# Tuning a nanobody against a type III secretion co-chaperone

The starting design was a 121-residue nanobody, modeled against the helices of an EscE/YscE/SsaE family type III secretion needle protein co-chaperone. All structures and binding outcomes here were computed, not measured.

Target sequence: MARTERSFTSEIPDMTDVNDEPWFSTQQQLIDDERGVERDALLQKLADSARSVKRQMDAGVTPGEFARLDKLRLGLEAATDVVASVWRRHHPA

Starting nanobody: QVQLVETGGGLVQPGGSLRLSCAASGFTLSNSARGWARQVPGKGLEWVSYISGSGYIHYQDSVKGRFTISRDNAKSTVYLQMNSLKPEDTAVYYCATLDYSASPTDVDLSWGQGTQVTVSS

Predicted starting complex, target first:
């Protein structure tokens, strides 16, 4: 039962090129994604995260944690819609 | 860190109108998504409307045709024109900016303090 520290966020920020590259890198990936493979991968990750957040909220949390998770849920919902809309805008039928 | 300030809330009779404004200060990308969520008393947050950096607009079904979102990037401001207001629209309205720092799956929102909208006779 080894408890790892919160390494997922600490390790990733060491790659500072992301700070110089705005959201445009993900948007450009969606523009270049003619087959929708990147779109689908992002949508799946967002859906999985949203289900996890909802399960946590449904399992009972403190009011403060509920407020935090509720805001995260909205963020995931908007991101899902934005990913789909950026892809569709640049790949009209 | 982005700071968001809502203005324009208040008390209005059913059928009336209000215009909410949300000014951002600090660093804000012109491509960020911006929007309005509301919290009805005793309930969780729900999106009302948002507008993406690419110009895609979403409205909750219950406000379509009555509310209009717009943005003025030169002023770093997003607006919500609310017409034909109903008692069901009574809520605290929060503006938000969707920050896509490293990945869309690490979404984090910057939120304003909220402005009360009350629709009552």
């Amino acid at each position: 039962m080894a408890r790892t520290e919160r390494s997922f966020t600490s390790e990733i920020p060491d790659m500072t090129d992301v700070n110089d590259e705005p959201w445009f890198s993900t948007q450009q990936q969606l523009i270049d994604d003619e087959r929708g493979v990147e779109r689908d991968a992002l949508l799946q990750k967002l859906a999985d995260s949203a289900r996890s957040v909802k399960r946590q909220m449904d399992a009972g949390v403190t009011p403060g944690e509920f407020a935090r998770l509720d805001k995260l849920r909205l963020g995931l919902e908007a991101a899902t819609d934005v990913v789909a809309s950026v892809w569709r805008r640049h790949h009209p039928a | 860190q982005v700071q968001l300030v809502e203005t324009g809330g208040g008390l209005v009779q059913p059928g009336g109108s209000l215009r909410l404004s949300c000014a951002a200060s600090g660093f804000t990308l012109s491509n960020s998504a911006r929007g309005w969520a509301r919290q009805v008393p005793g309930k969780g947050l729900e999106w009302v409307s948002y507008i993406s950096g690419s110009g895609y607009i979403h409205y909750q079904d219950s406000v379509k045709g009555r509310f209009t979102i717009s943005r003025d990037n030169a002023k770093s401001t997003v607006y919500l024109q609310m017409n034909s207001l109903k008692p069901e629209d009574t809520a605290v309205y929060y503006c938000a900016t969707l920050d896509y720092s490293a990945s869309p799956t690490d979404v984090d929102l910057s939120w304003g303090q909220g402005t009360q909208v009350t629709v009552s006779s």

Numbering runs sequentially along each chain, without an antibody scheme. The nanobody's framework residues L45, W47 and W111 gathered around target L74. From CDR2, Y50 and Y56 hydrogen-bonded to target D81. CDR3 laid L98, V107 and L109 over target G75 and A78, while Y100, P104 and T105 reached toward target W23, L42 and L46.

Every change was made in the nanobody, and each variant was compared with the reference, the best design up to that point.

## Y50→H

With Y50→H in CDR2, predicted affinity decreased sharply. The tyrosine had packed against target A78 and D81 and hydrogen-bonded to D81, whereas the histidine variant could not be placed with confidence. Histidine can also donate a hydrogen bond, but it may be too short to do both jobs here.

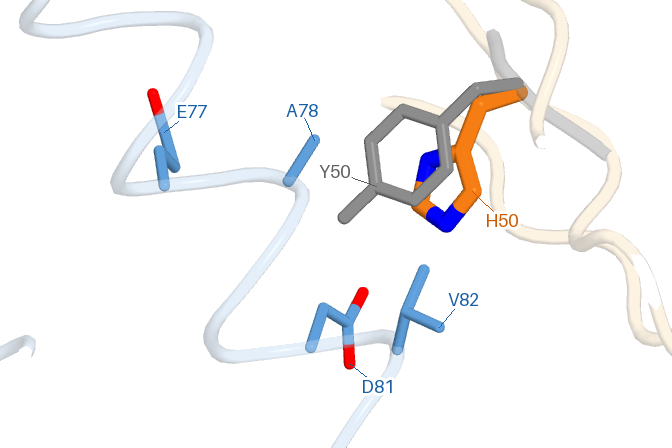
Y50→H on the reference pose near target A78 and D81, with the old side chain gray, the new one orange and target residues blue. Throughout, dashed lines are the polar contacts of just the one model drawn; the text counts only contacts that most of the models share.

## L29→F and S103→D

Together, L29→F in CDR1 and S103→D in CDR3 scored above the start and became the reference. The pose shifted, and F29 packed against target P22, where leucine had made no lasting contact. Position 103 held no steady contact before or after. Aromatic rings often sit well on proline, a plausible benefit, but neither change was tested alone.

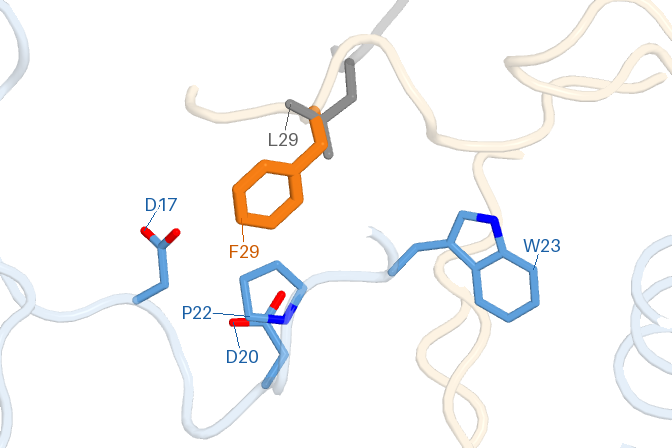
L29→F near target D20, P22 and W23.

## Y50→G and T105→L

Pairing Y50→G with T105→L in CDR3 came out far behind in the prediction, with no reliable pose. Glycine removed the ring and hydroxyl that had engaged target A78 and D81, while T105 had only grazed target S49. The earlier histidine result makes position 50 the likelier culprit.

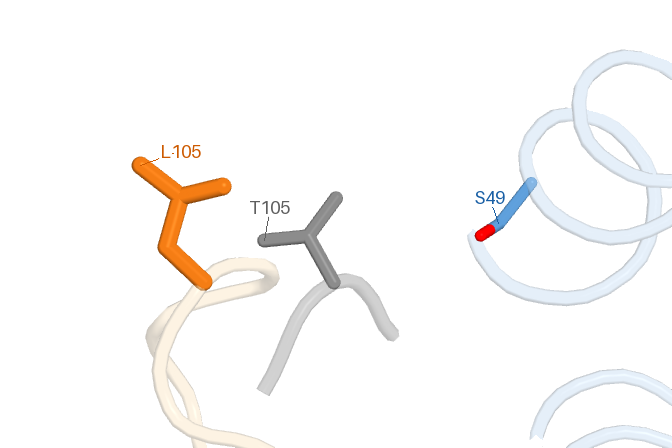
T105→L on the reference pose, near target S49.

## Y56→W and P104→G

Predicted affinity was much lower for Y56→W in CDR2 plus P104→G in CDR3, and the complex could not be modeled confidently. Y56 had hydrogen-bonded to target D81 and packed on D81 and S85; P104 had just brushed target L46. Tryptophan lacks the hydroxyl and glycine loosens a loop, so either could have contributed.

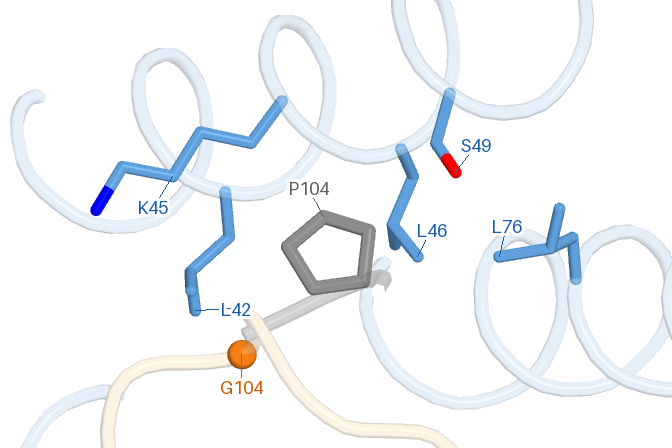
P104→G on the reference pose, near target L42, K45 and L46.

## L98→V

The CDR3 change L98→V scored far below the reference. Leucine had lightly touched target G75 and A78, and valine kept only the faint G75 contact. The pose moved, and nanobody F29 left target P22. So large an effect from such light contacts suggests that leucine helps shape the loop.

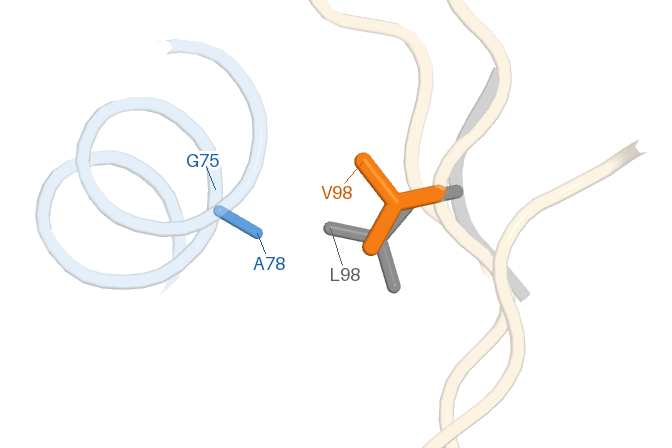
L98→V near target G75 and A78, with the old binder laid onto the new pose.

## Y56→F

Y56→F lowered predicted affinity. Phenylalanine still packed against target S85 but lost both the hydrogen bond and the packing with D81. Because the two side chains differ only by a hydroxyl, that group appears to be worth keeping beside the target's carboxylate.

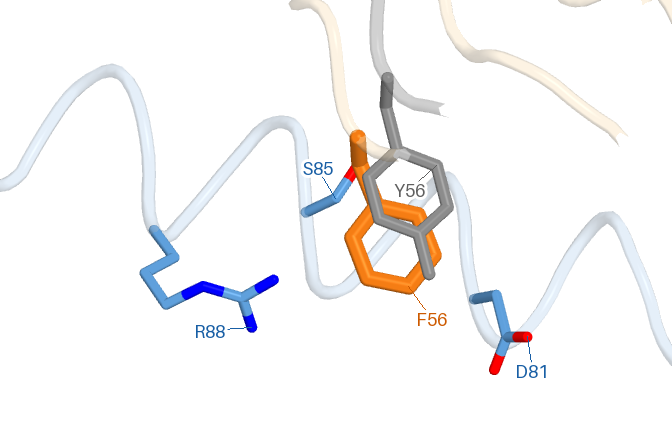
Y56→F near target D81, S85 and R88.

## Y100→W

Predicted affinity was essentially unchanged by Y100→W in CDR3. Both rings packed against target W23, A79 and V82, so this nonpolar patch seemed to accept either aromatic without rewarding the larger one. The reference kept its tyrosine.

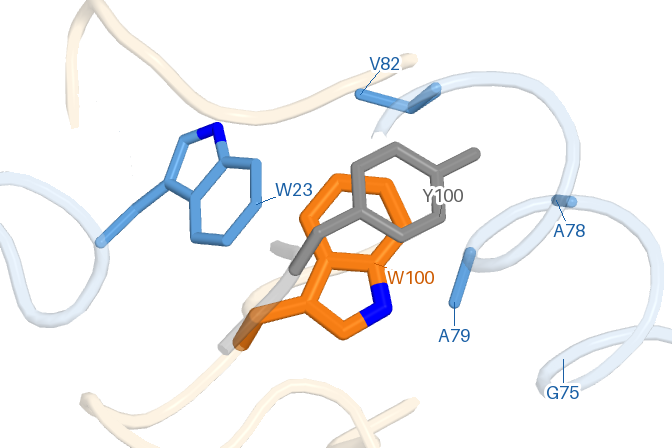
Y100→W near target W23, A79 and V82.

## Y56→K

The Y56→K variant came out far behind in the prediction and had no dependable pose. A lysine near target D81 might in principle form a salt bridge. However, its flexible chain is probably a poor substitute for a ring that rested on D81 and S85 while holding a hydroxyl in position.

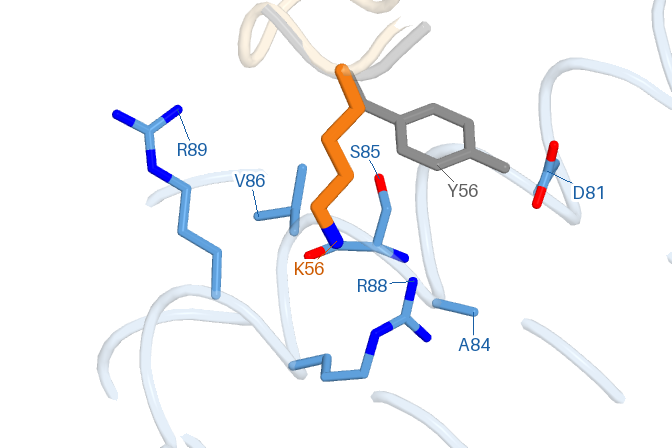
Y56→K on the reference pose, near target D81, S85 and R88.

## S101→T and L109→D

Combining S101→T and L109→D, both in CDR3, decreased predicted affinity steeply, and no convincing pose emerged. S101 had skimmed target W23 and T26, and L109 had packed on target G75. Burying a charge against that bare stretch of helix would probably be costly, though threonine's part cannot be separated out.

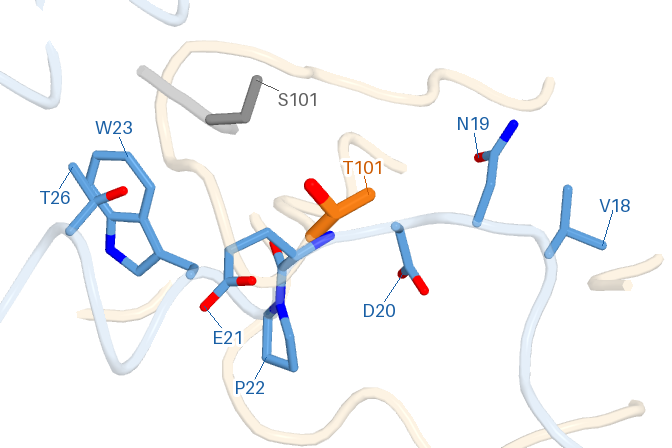
S101→T on the reference pose, near target P22, W23 and T26.

## L109→F

L109→F increased predicted affinity and was carried forward into the reference. Like leucine, phenylalanine packed on target G75. Glycine leaves a shallow hollow on a helix, which a flat ring may cover better.

The pose also shifted. Nanobody Y56 gained packing on target V82 and a hydrogen bond to S85, and L98 met target W23. Meanwhile, nanobody S54 lost its backbone hydrogen bond to target R89, and Y100 left target W23 and A79. The benefit may therefore extend beyond the ring itself.

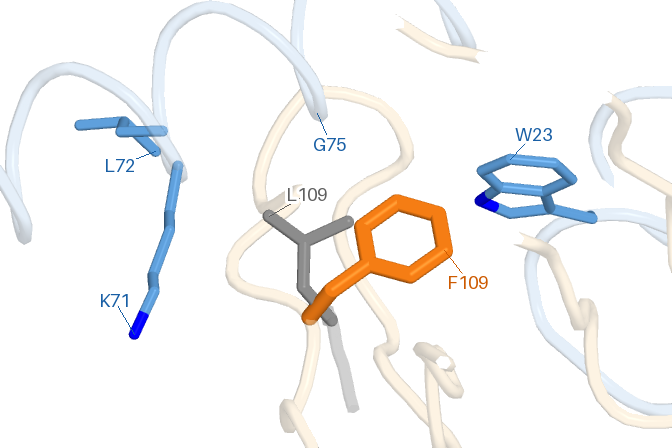
L109→F near target W23, K71, L72 and G75.

## Y50→L and G53→A

The CDR2 pair Y50→L and G53→A scored far below the new reference, without a trustworthy pose. Leucine cannot reproduce tyrosine's hydrogen bond to target D81. G53 had lain close to target E21, W23 and F24, where an added methyl might also crowd the interface.

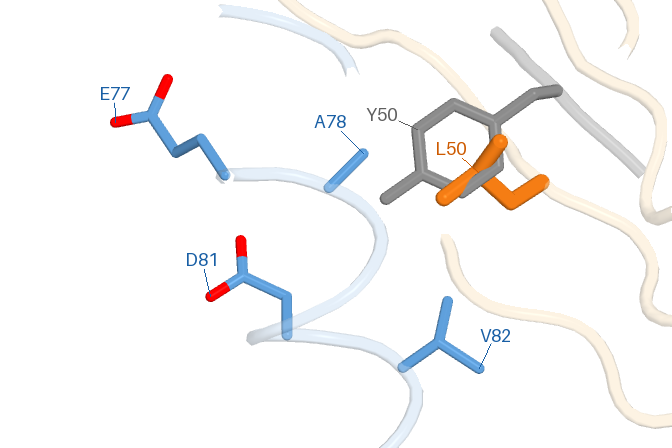
Y50→L near target A78, D81 and V82.

## D99→E and T105→D

Predicted affinity was far lower with D99→E and T105→D in CDR3. Position 99 made no steady contact in either form. T105 had packed on target K45 and L46, but aspartate engaged neither, despite the lysine's opposite charge. In the shifted pose, nanobody P104 lost target L42 while Y50 picked up target V82. Weaker packing at the loop tip is one possible explanation.

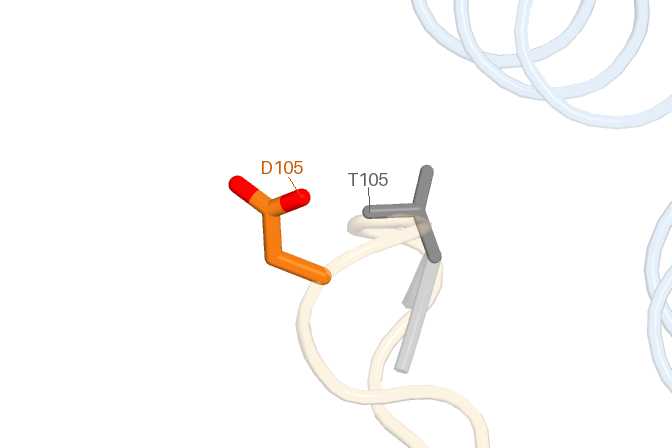
T105→D with the old binder laid onto the new pose and no target residue close enough to draw.

## L98→I

L98→I came out a long way behind in the prediction. Isoleucine traded leucine's contact with target W23 for A78 and A79. The nanobody moved, and although Y50 and Y100 gained packing, L45 lost its backbone hydrogen bonds to target D70 and R73, and Y56 lost its bond to S85. Isoleucine, like valine, branches next to the backbone, a shape this position apparently accommodates poorly.

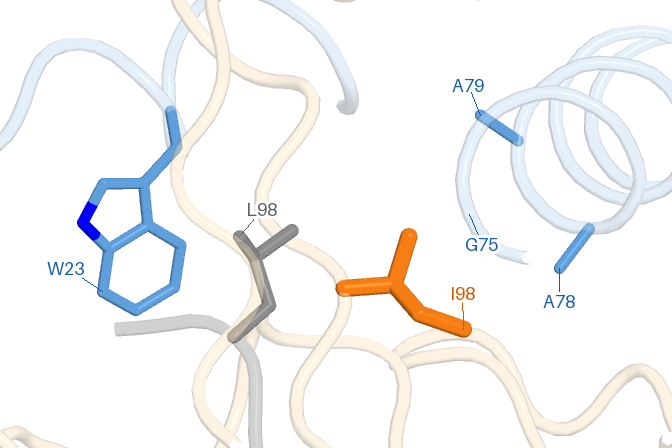
L98→I near target W23, A78 and A79.

## L98→V and T105→D

Putting L98→V together with T105→D caused a large decrease in predicted affinity and left the pose uncertain. The replaced residues had packed on target W23 and on target K45 and L46, respectively. Valine alone had fared badly in an earlier reference, so this result says little about aspartate.

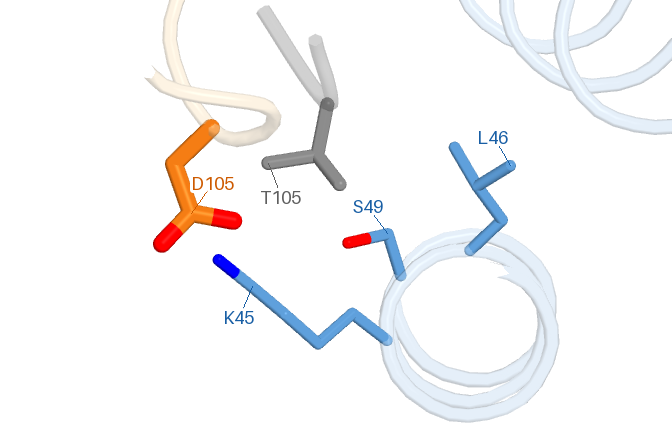
T105→D on the reference pose, near target K45, L46 and S49.

## H58→N

H58→N in CDR2 scored far below the reference. Histidine had made only glancing contact with target D81, whereas asparagine hydrogen-bonded to it. The pose shifted, and nanobody S52 lost its packing on target V82. These contacts do not readily explain the size of the drop, but they show that an added hydrogen bond guarantees nothing.

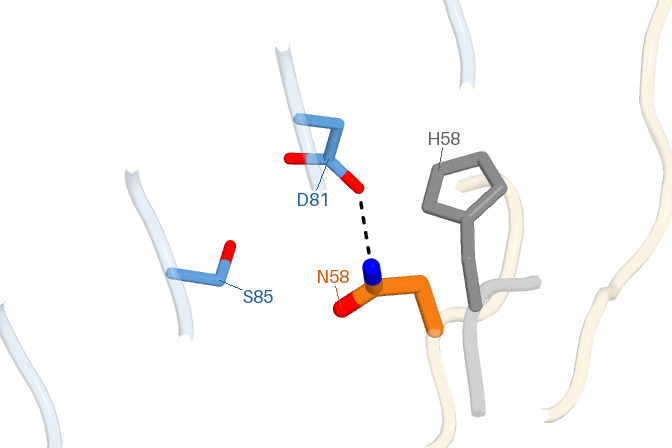
H58→N near target D81 and S85.

## P104→G and T105→D

For P104→G with T105→D, predicted affinity was much lower. Packing on target T26, L42, K45 and L46 dwindled to faint touches on L42 and K45. As the pose moved, nanobody V107 lost target G75 and L76, and L45 lost its backbone bond to target D70. A more flexible, charged loop tip may sit poorly on these leucines, though the blame cannot be divided.

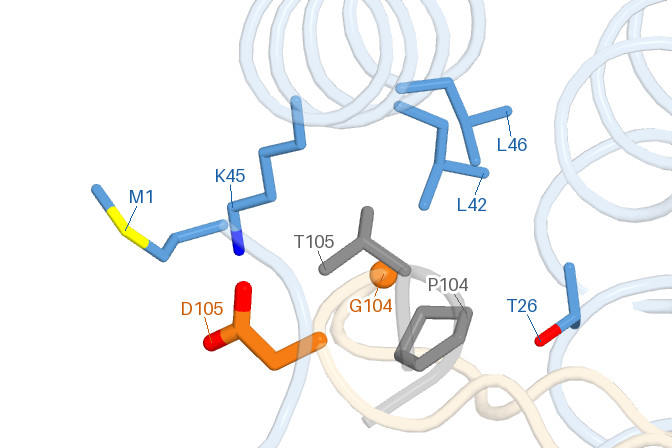
P104→G and T105→D near target T26, L42, K45 and L46.

## A33→V

A33→V in CDR1 scored about level with the reference and was not kept. Alanine had packed on target W23, and valine made no lasting contact. In the adjusted pose, nanobody N31 and Y100 took over W23 from A33 and L98. Nanobody S54 regained its backbone bond to target R89, while Y56 lost target V82 and its bond to S85. The gains and losses may simply have balanced.

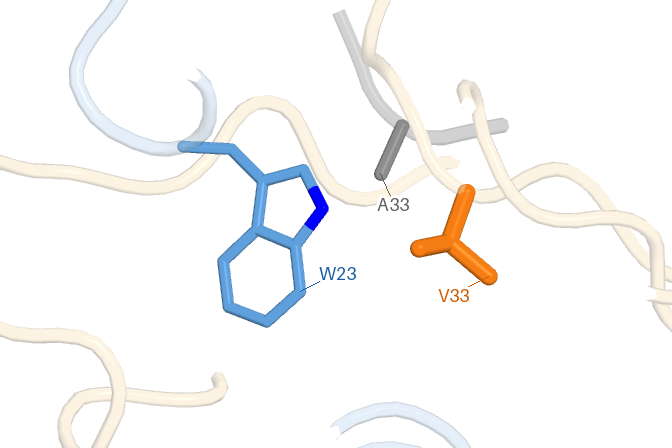
A33→V beside target W23.

## S54→F and F109→N

S54→F in CDR2 with F109→N in CDR3 came out far behind in the prediction. Position 54 went from packing on target F24 and Q27 to Q27, V82 and V86. Position 109 exchanged packing on target G75 for a hydrogen bond to the K71 backbone. With the pose shifted, nanobody S52 and Y56 lost target V82, and Y56 lost its bond to S85. Either crowding in CDR2 or uncovering G75 could have been responsible.

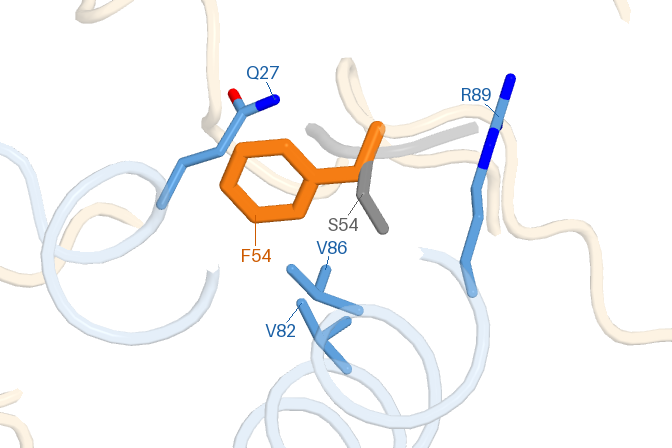
S54→F near target Q27, V82 and V86, with the old binder laid onto the new pose.

## What this target wants from a binder

The best design carried L29→F, S103→D and L109→F. Its predicted affinity was far higher than the start's, with moderate confidence in the modeled interface.

Final nanobody: QVQLVETGGGLVQPGGSLRLSCAASGFTFSNSARGWARQVPGKGLEWVSYISGSGYIHYQDSVKGRFTISRDNAKSTVYLQMNSLKPEDTAVYYCATLDYSADPTDVDFSWGQGTQVTVSS

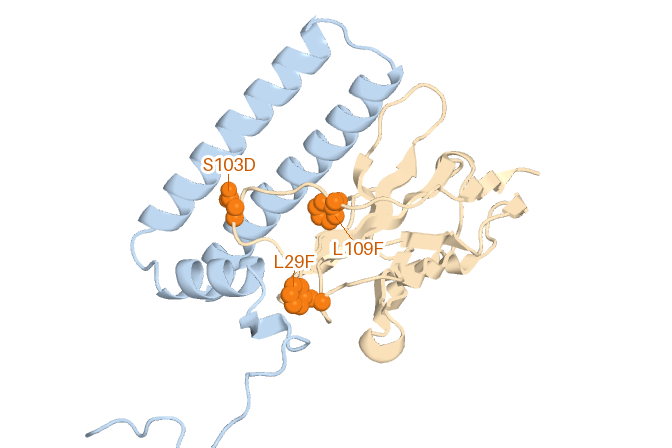
The final complex, with the target pale blue, the binder pale orange and side chains that differ from the start as orange spheres.

The predictions favor covering the target helix from K71 to S85, with nonpolar surface around L74, G75 and A78 and hydrogen-bond donors at D81. Nanobody L45, W47 and W111 held the L74 end, although they were never varied. Over G75, position 109 did best as phenylalanine. At D81, the models favor tyrosine at both 50 and 56, each supplying a ring and a hydroxyl.

Elsewhere in the nanobody, the predictions favor leucine at 98 and histidine at 58, and accept tyrosine or tryptophan at 100. P104 and T105, against target L42, K45 and L46, look worth keeping, though they were only changed in pairs. The same caveat applies to F29 and D103, and F29's contact with target P22 was not evident in the final model.

The modeled results argue against valine or isoleucine at 98, against replacing either D81-facing tyrosine and, more tentatively, against aspartate at 105 or polar side chains at 109. New contacts gave little benefit when established ones were lost in exchange.